Researcher: The target is an ANR family transcriptional regulator from Serratia fonticola.

Target sequence: MLTYIEYAESAASLEKSRLFRDAASDWSRAASAARTPVNREWASIRAAYCNHAIHRPQWFENRGPVF

Starting nanobody, numbered sequentially: QVKLEESGGGLVQAGGSLRLSCAASGRNLRLFVIGWFRQTPGKERELVAAIYLFFGEPHYADSVKGRFTISRDNAKSTVYLQMNSLKPEDTAVYYCAADDLATPKTYWGPGTQVTVSS

A model of the two together, with the target as the first chain:
Amino acid sequence: MLTYIEYAESAASLEKSRLFRDAASDWSRAASAARTPVNREWASIRAAYCNHAIHRPQWFENRGPVF
Amino acid sequence: QVKLEESGGGLVQAGGSLRLSCAASGRNLRLFVIGWFRQTPGKERELVAAIYLFFGEPHYADSVKGRFTISRDNAKSTVYLQMNSLKPEDTAVYYCAADDLATPKTYWGPGTQVTVSS
Repeated sequence: MLTYIEYAESAASLEKSRLFRDAASDWSRAASAARTPVNREWASIRAAYCNHAIHRPQWFENRGPVF
Repeated sequence: QVKLEESGGGLVQAGGSLRLSCAASGRNLRLFVIGWFRQTPGKERELVAAIYLFFGEPHYADSVKGRFTISRDNAKSTVYLQMNSLKPEDTAVYYCAADDLATPKTYWGPGTQVTVSS
């Protein structure tokens, strides 16, 4: 099992590569691994951001998800 | 459930500036993205700028980057679009939009006309 930081760093890297589905998964794992409410909330909302990118590409012009 | 009310549109000369406001009401918008889309007759609405309210993270269409700035005032539930160096090509109806990150539902304002004369 990875730590919060390990999941969050993986998710951030995937997000920069616009792999939003994989990023959302790792942000959710980060939220589950978080030991503080602040980190849990941040990771949970970041996962929601990634899911929004997947399902609402009109909000991203030419920068939507890579499938 | 969410009501959006735009203001600040109007007529301006090329090279000029306008500031649009979008006041949002109805419920907690902490987990929303709010932004601006614009539309000319016969074309689909296109993204102009958006800001994710929790993160404060702005996102811009390439055509407006460097000229437009989106910002938020979470205490007033208001989002602003500062439009500088306006061009005739920026002429459109500008719609405020809000999208709930938790559920897939977009709310739209009635729109405000921006006209940039040469």

Modeller: All structures and outcomes here are computed predictions, not measurements.

Researcher: What does the first step do, with E57V in the binder's CDR2 and A97K in CDR3?

Modeller: It is predicted to bind far more weakly. Valine cannot keep E57's salt bridge to target R46. K97 still lies against target W59, but may bring a charge where small, nonpolar alanine fits better. Either substitution could be responsible.

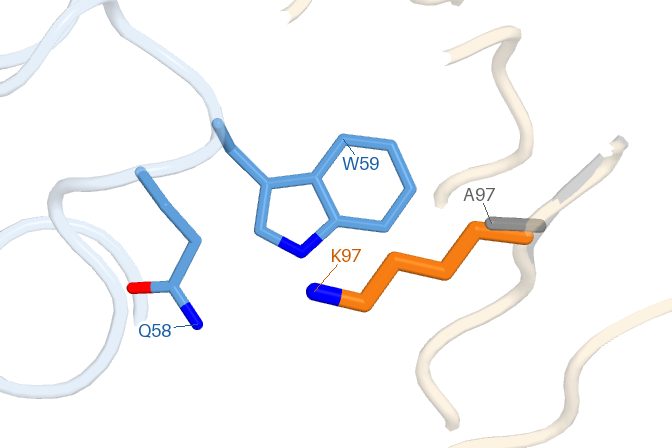
A97K near target Q58 and W59, with the old side chain gray, the new one orange and the target's residues blue. Dashes in these pictures mark polar contacts in a single prediction; only those that persist from model to model count as bonds in the text.

Researcher: What about D99L with P104F, both in CDR3?

Modeller: Binding is predicted to weaken sharply, with no reliable pose. In the parent sequence, D99 hydrogen-bonds to target H52 and W59 and pairs with R56, which also bonds to the backbone of binder P104. Leucine can supply none of D99's polar links.

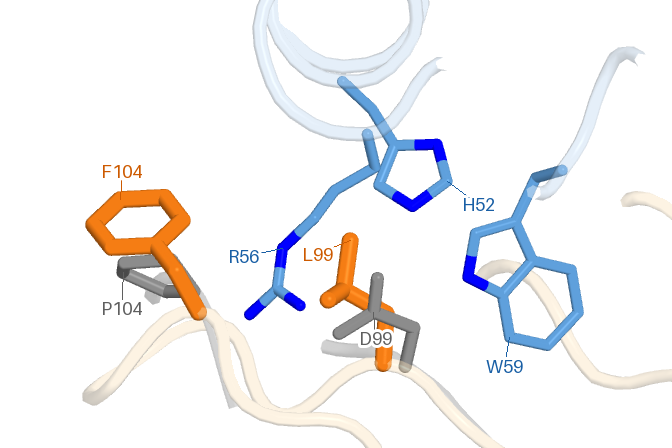
D99L and P104F laid onto the earlier pose, with target H52, R56 and W59.

Researcher: And Y52E in CDR2 with A97T?

Modeller: The pair ranks far worse, and its placement is uncertain. Binder Y52 rests against target Y49 and H52, hydrogen-bonding to the histidine. Glutamate removes that aromatic surface, while threonine may crowd target W59.

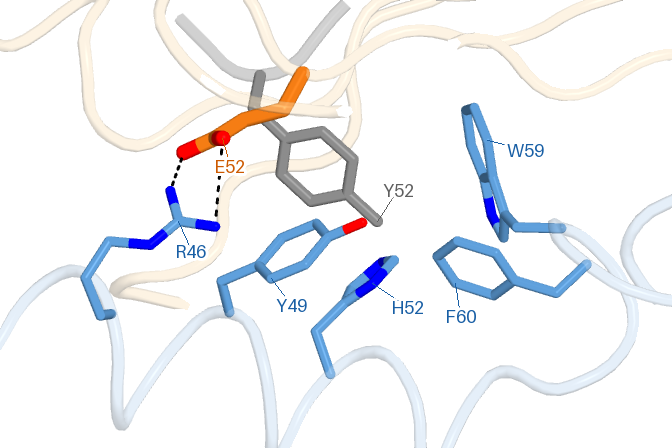
Y52E with target R46, Y49, H52, W59 and F60.

Researcher: How does E57Q fare alone?

Modeller: It is predicted to diminish binding. Glutamine hydrogen-bonds to target R46 and Y49, but the salt bridge goes, as does binder F54's contact with target E41. Neutral hydrogen bonds seem a poor exchange for the charge pair.

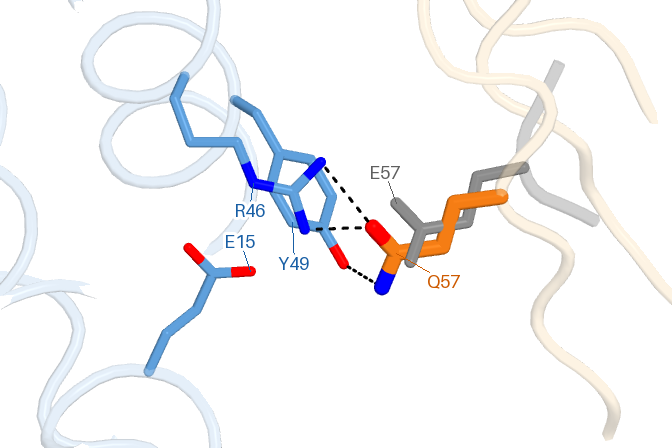
E57Q with target E15, R46 and Y49.

Researcher: What happens with Y52W and D99Y?

Modeller: They rank much worse, leaving no dependable pose. Both enlarge side chains that touch target H52, so crowding is plausible, and position 99 again loses the charge that complements target R56.

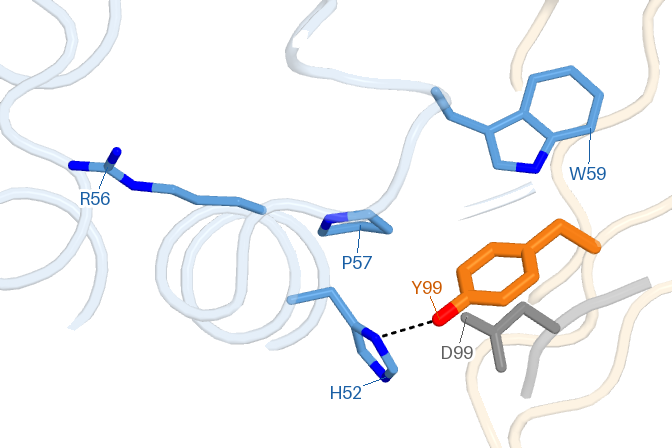
D99Y with target H52, R56, P57 and W59.

Researcher: Next is G35I in CDR1 with F55D in CDR2.

Modeller: This step is predicted to weaken binding greatly, and the complex is no longer well defined. Binder F55 covers target W42, I45, R46 and Y49, a largely nonpolar surface ill suited to aspartate. G35 only grazes target W59, but isoleucine may need more room than exists there.

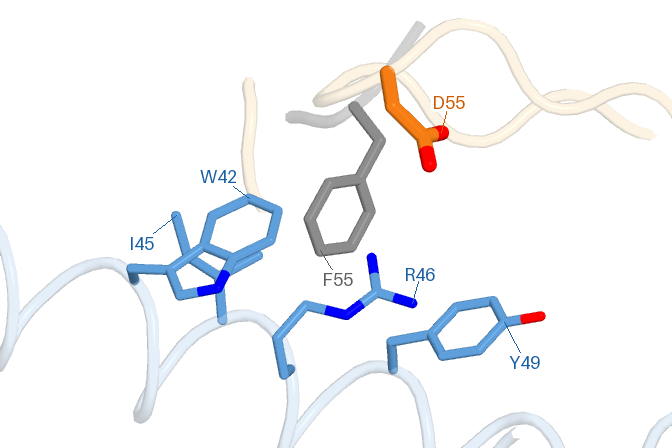
F55D with target W42, I45, R46 and Y49.

Researcher: What about F55Y?

Modeller: It is predicted to bind more weakly. The added hydroxyl comes with a hydrogen bond to the backbone of target W42, but the ring loses Y49, and binder F54 loses target E41. The new bond apparently does not repay the disturbed packing.

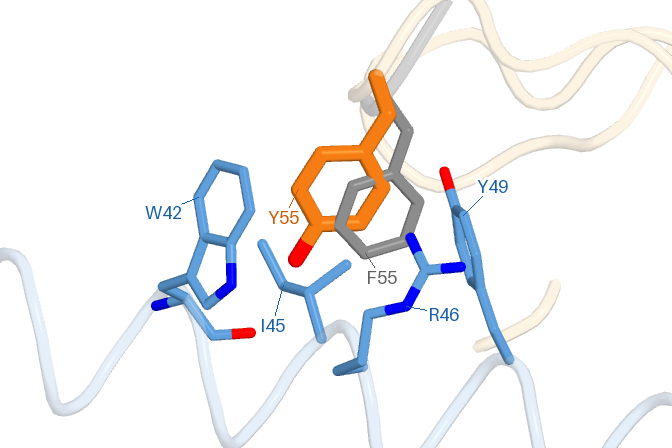
F55Y with target W42, I45, R46 and Y49.

Researcher: And D100H in CDR3?

Modeller: D100H is predicted to strengthen binding and joins the parent sequence. The aspartate has no stable partner, and histidine only brushes target H52. Neighbouring L101 gains target A48 and Y49, although binder Y52 loses target H52 and P104 loses its backbone bond to target R56. The benefit may come indirectly, through how the loop sits.

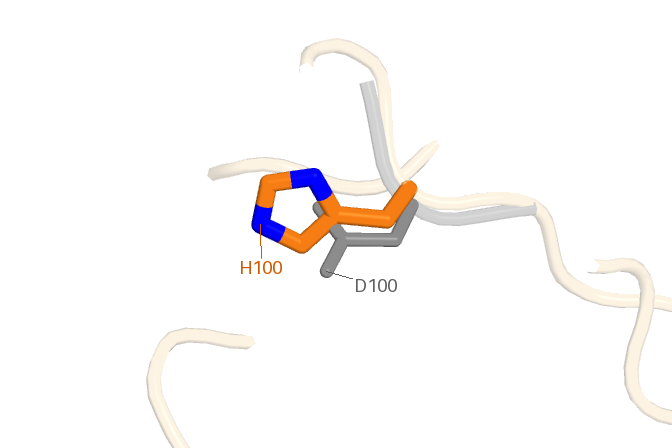
D100H, with no target residue close enough to be drawn.

Researcher: On that parent, what do F55Y and L101R do?

Modeller: Together they rank far worse and yield no trustworthy pose. F55Y is already unfavorable on the earlier parent. Arginine also puts a long, charged side chain where leucine nestles against target A48, Y49 and H52.

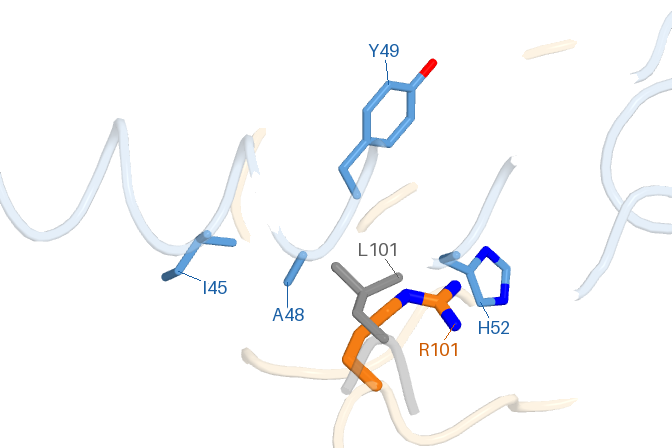
L101R laid onto the earlier pose, with target I45, A48, Y49 and H52.

Researcher: How about H59W in CDR2 with D99W?

Modeller: Predicted binding is greatly diminished, and the pose is unresolved. Binder H59 hydrogen-bonds to target Y49 and touches F60, where tryptophan may be too large. Every step replacing D99 so far fares badly, though each includes another substitution.

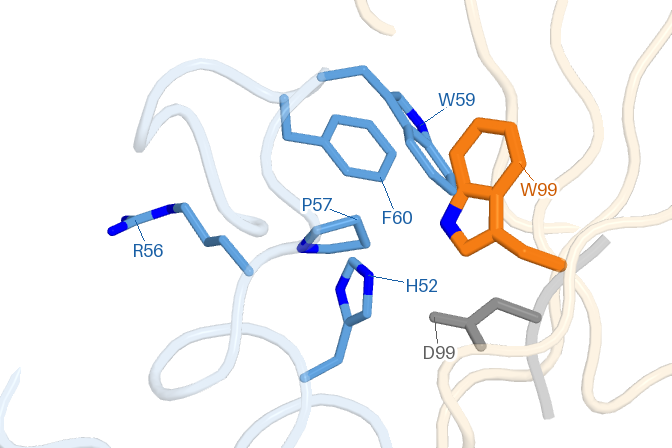
D99W with target H52, R56, P57, W59 and F60.

Researcher: What comes of P104E and T106S in CDR3?

Modeller: They are predicted to boost binding, and both are carried forward. Where proline leans on target R56, glutamate rests against H55 and hydrogen-bonds to it, and the backbone bond to R56 returns. Serine gives up threonine's hydrogen bond to R56. Binder D99 gains packing against target H52, while binder H59 loses its bond to target Y49. Reaching H55 is a plausible explanation, but neither substitution is tested alone.

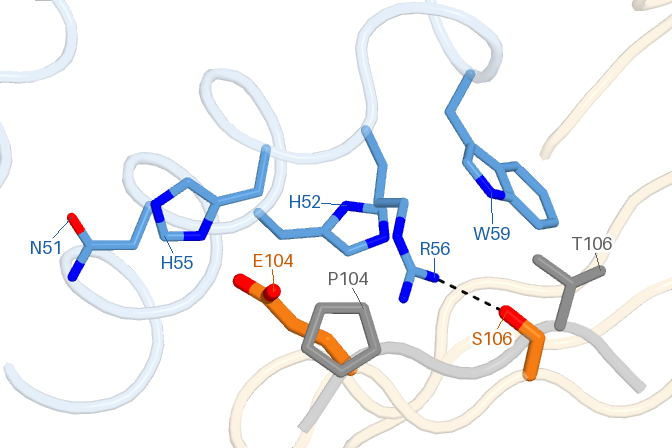
P104E and T106S with target N51, H52, H55, R56 and W59.

Researcher: Then L101F with S106Y?

Modeller: This variant is predicted to bind much more weakly. Phenylalanine keeps leucine's partners and adds target I45. Tyrosine packs against target R56 and W59 and hydrogen-bonds to W59, whereas serine hardly reaches R56. These added contacts do not explain the decline, though the larger rings might strain the loop.

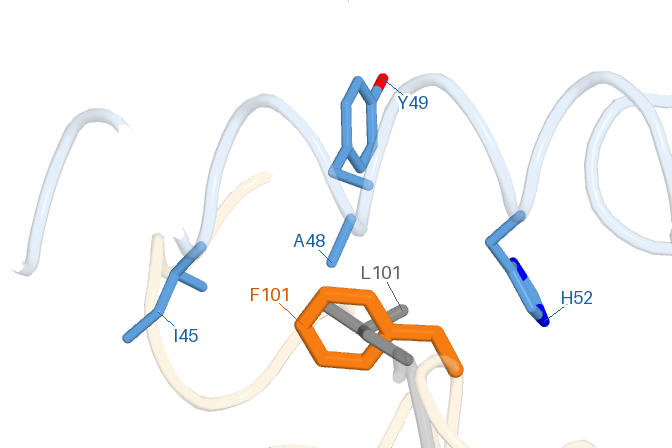
L101F with target I45, A48, Y49 and H52.

Researcher: What does F55P do?

Modeller: It ranks far worse. Proline merely skims target W42 and R46, leaving phenylalanine's broad patch uncovered. Binder F54 also loses target E41, and E57 loses its salt bridge to target R46, suggesting that the disturbance spreads along CDR2.

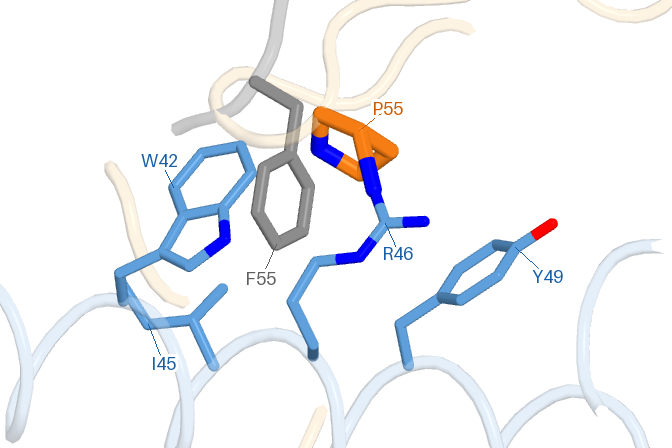
F55P with target W42, I45, R46 and Y49.

Researcher: And L101R by itself?

Modeller: It is predicted to weaken binding severely, with no settled pose, so it does harm even without F55Y. The site formed by target A48, Y49 and H52 probably suits a compact, nonpolar side chain better than a charged one.

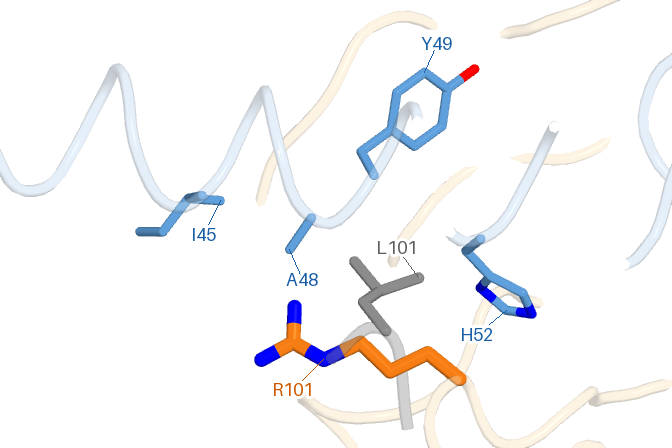
L101R with target I45, A48, Y49 and H52.

Researcher: What about R30V in CDR1 with F55L?

Modeller: The combination ranks much worse. Valine loses R30's salt bridge to target E41. Leucine still touches target W42, R46 and Y49 but misses I45. Binder E57 also ends up near the like-charged target E15, and L101 loses target Y49. The blame cannot be divided between the substitutions.

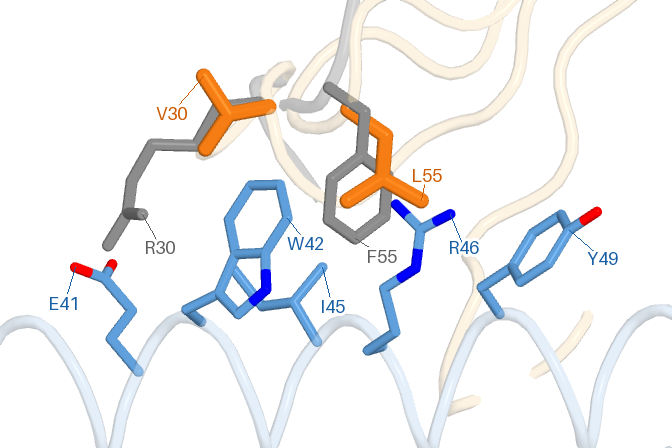
F55L and R30V with target E41, W42, I45, R46 and Y49.

Researcher: And P58T in CDR2 with A102V in CDR3?

Modeller: This design is predicted to bind more tightly and becomes the parent sequence. Neither residue at 58 has a lasting target contact. Alanine at 102 just reaches target A48, and valine lightly touches I45 too. Binder E104 gains target H52, while L101 loses target Y49. Such small changes do not clearly explain the gain.

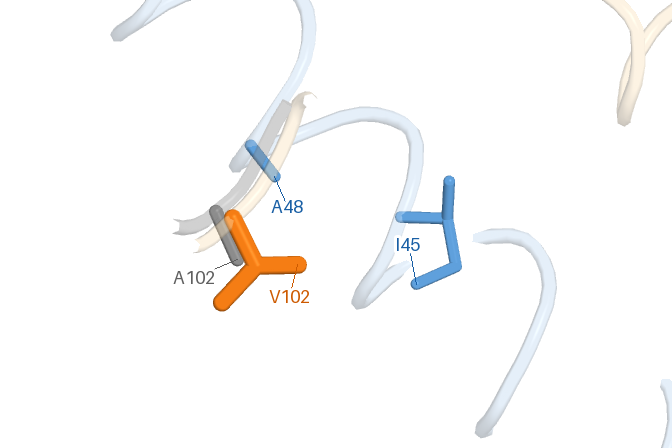
A102V with target I45 and A48.

Researcher: Which design is best overall?

Modeller: This last one, carrying P58T, D100H, A102V, P104E and T106S. It ranks far better than the start, and its predicted interface is confident.

Final sequence: QVKLEESGGGLVQAGGSLRLSCAASGRNLRLFVIGWFRQTPGKERELVAAIYLFFGETHYADSVKGRFTISRDNAKSTVYLQMNSLKPEDTAVYYCAADHLVTEKSYWGPGTQVTVSS

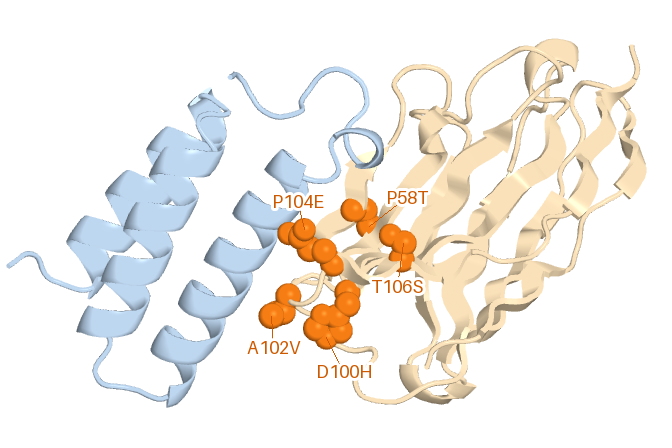
The final complex, with the target pale blue, the binder pale orange and side chains that differ from the start as orange spheres.

Researcher: What does this target want from a binder?

Modeller: The predictions favor nonpolar packing supported by well-placed charges. Binder F54 and F55 cover the target helix around W42 and I45, with phenylalanine preferred at 55 in every comparison. Binder Y52 and H59 meet target Y49, and L101 meets target H52. Target W59 is enclosed by binder V33, F37, L47, A50 and A97, most of them untested.

The favored design keeps an acid at 57 for target R46, an acid at 99 for R56, and arginine at 30 for E41, though only the first is tested alone. Gains come with changes at the interface's edge, including a glutamate at 104 that reaches target H55. The predictions argue against removing salt bridges, shrinking F55 or making it polar, putting arginine at 101, and adding bulky rings around target H52 and W59 simply to make more contact.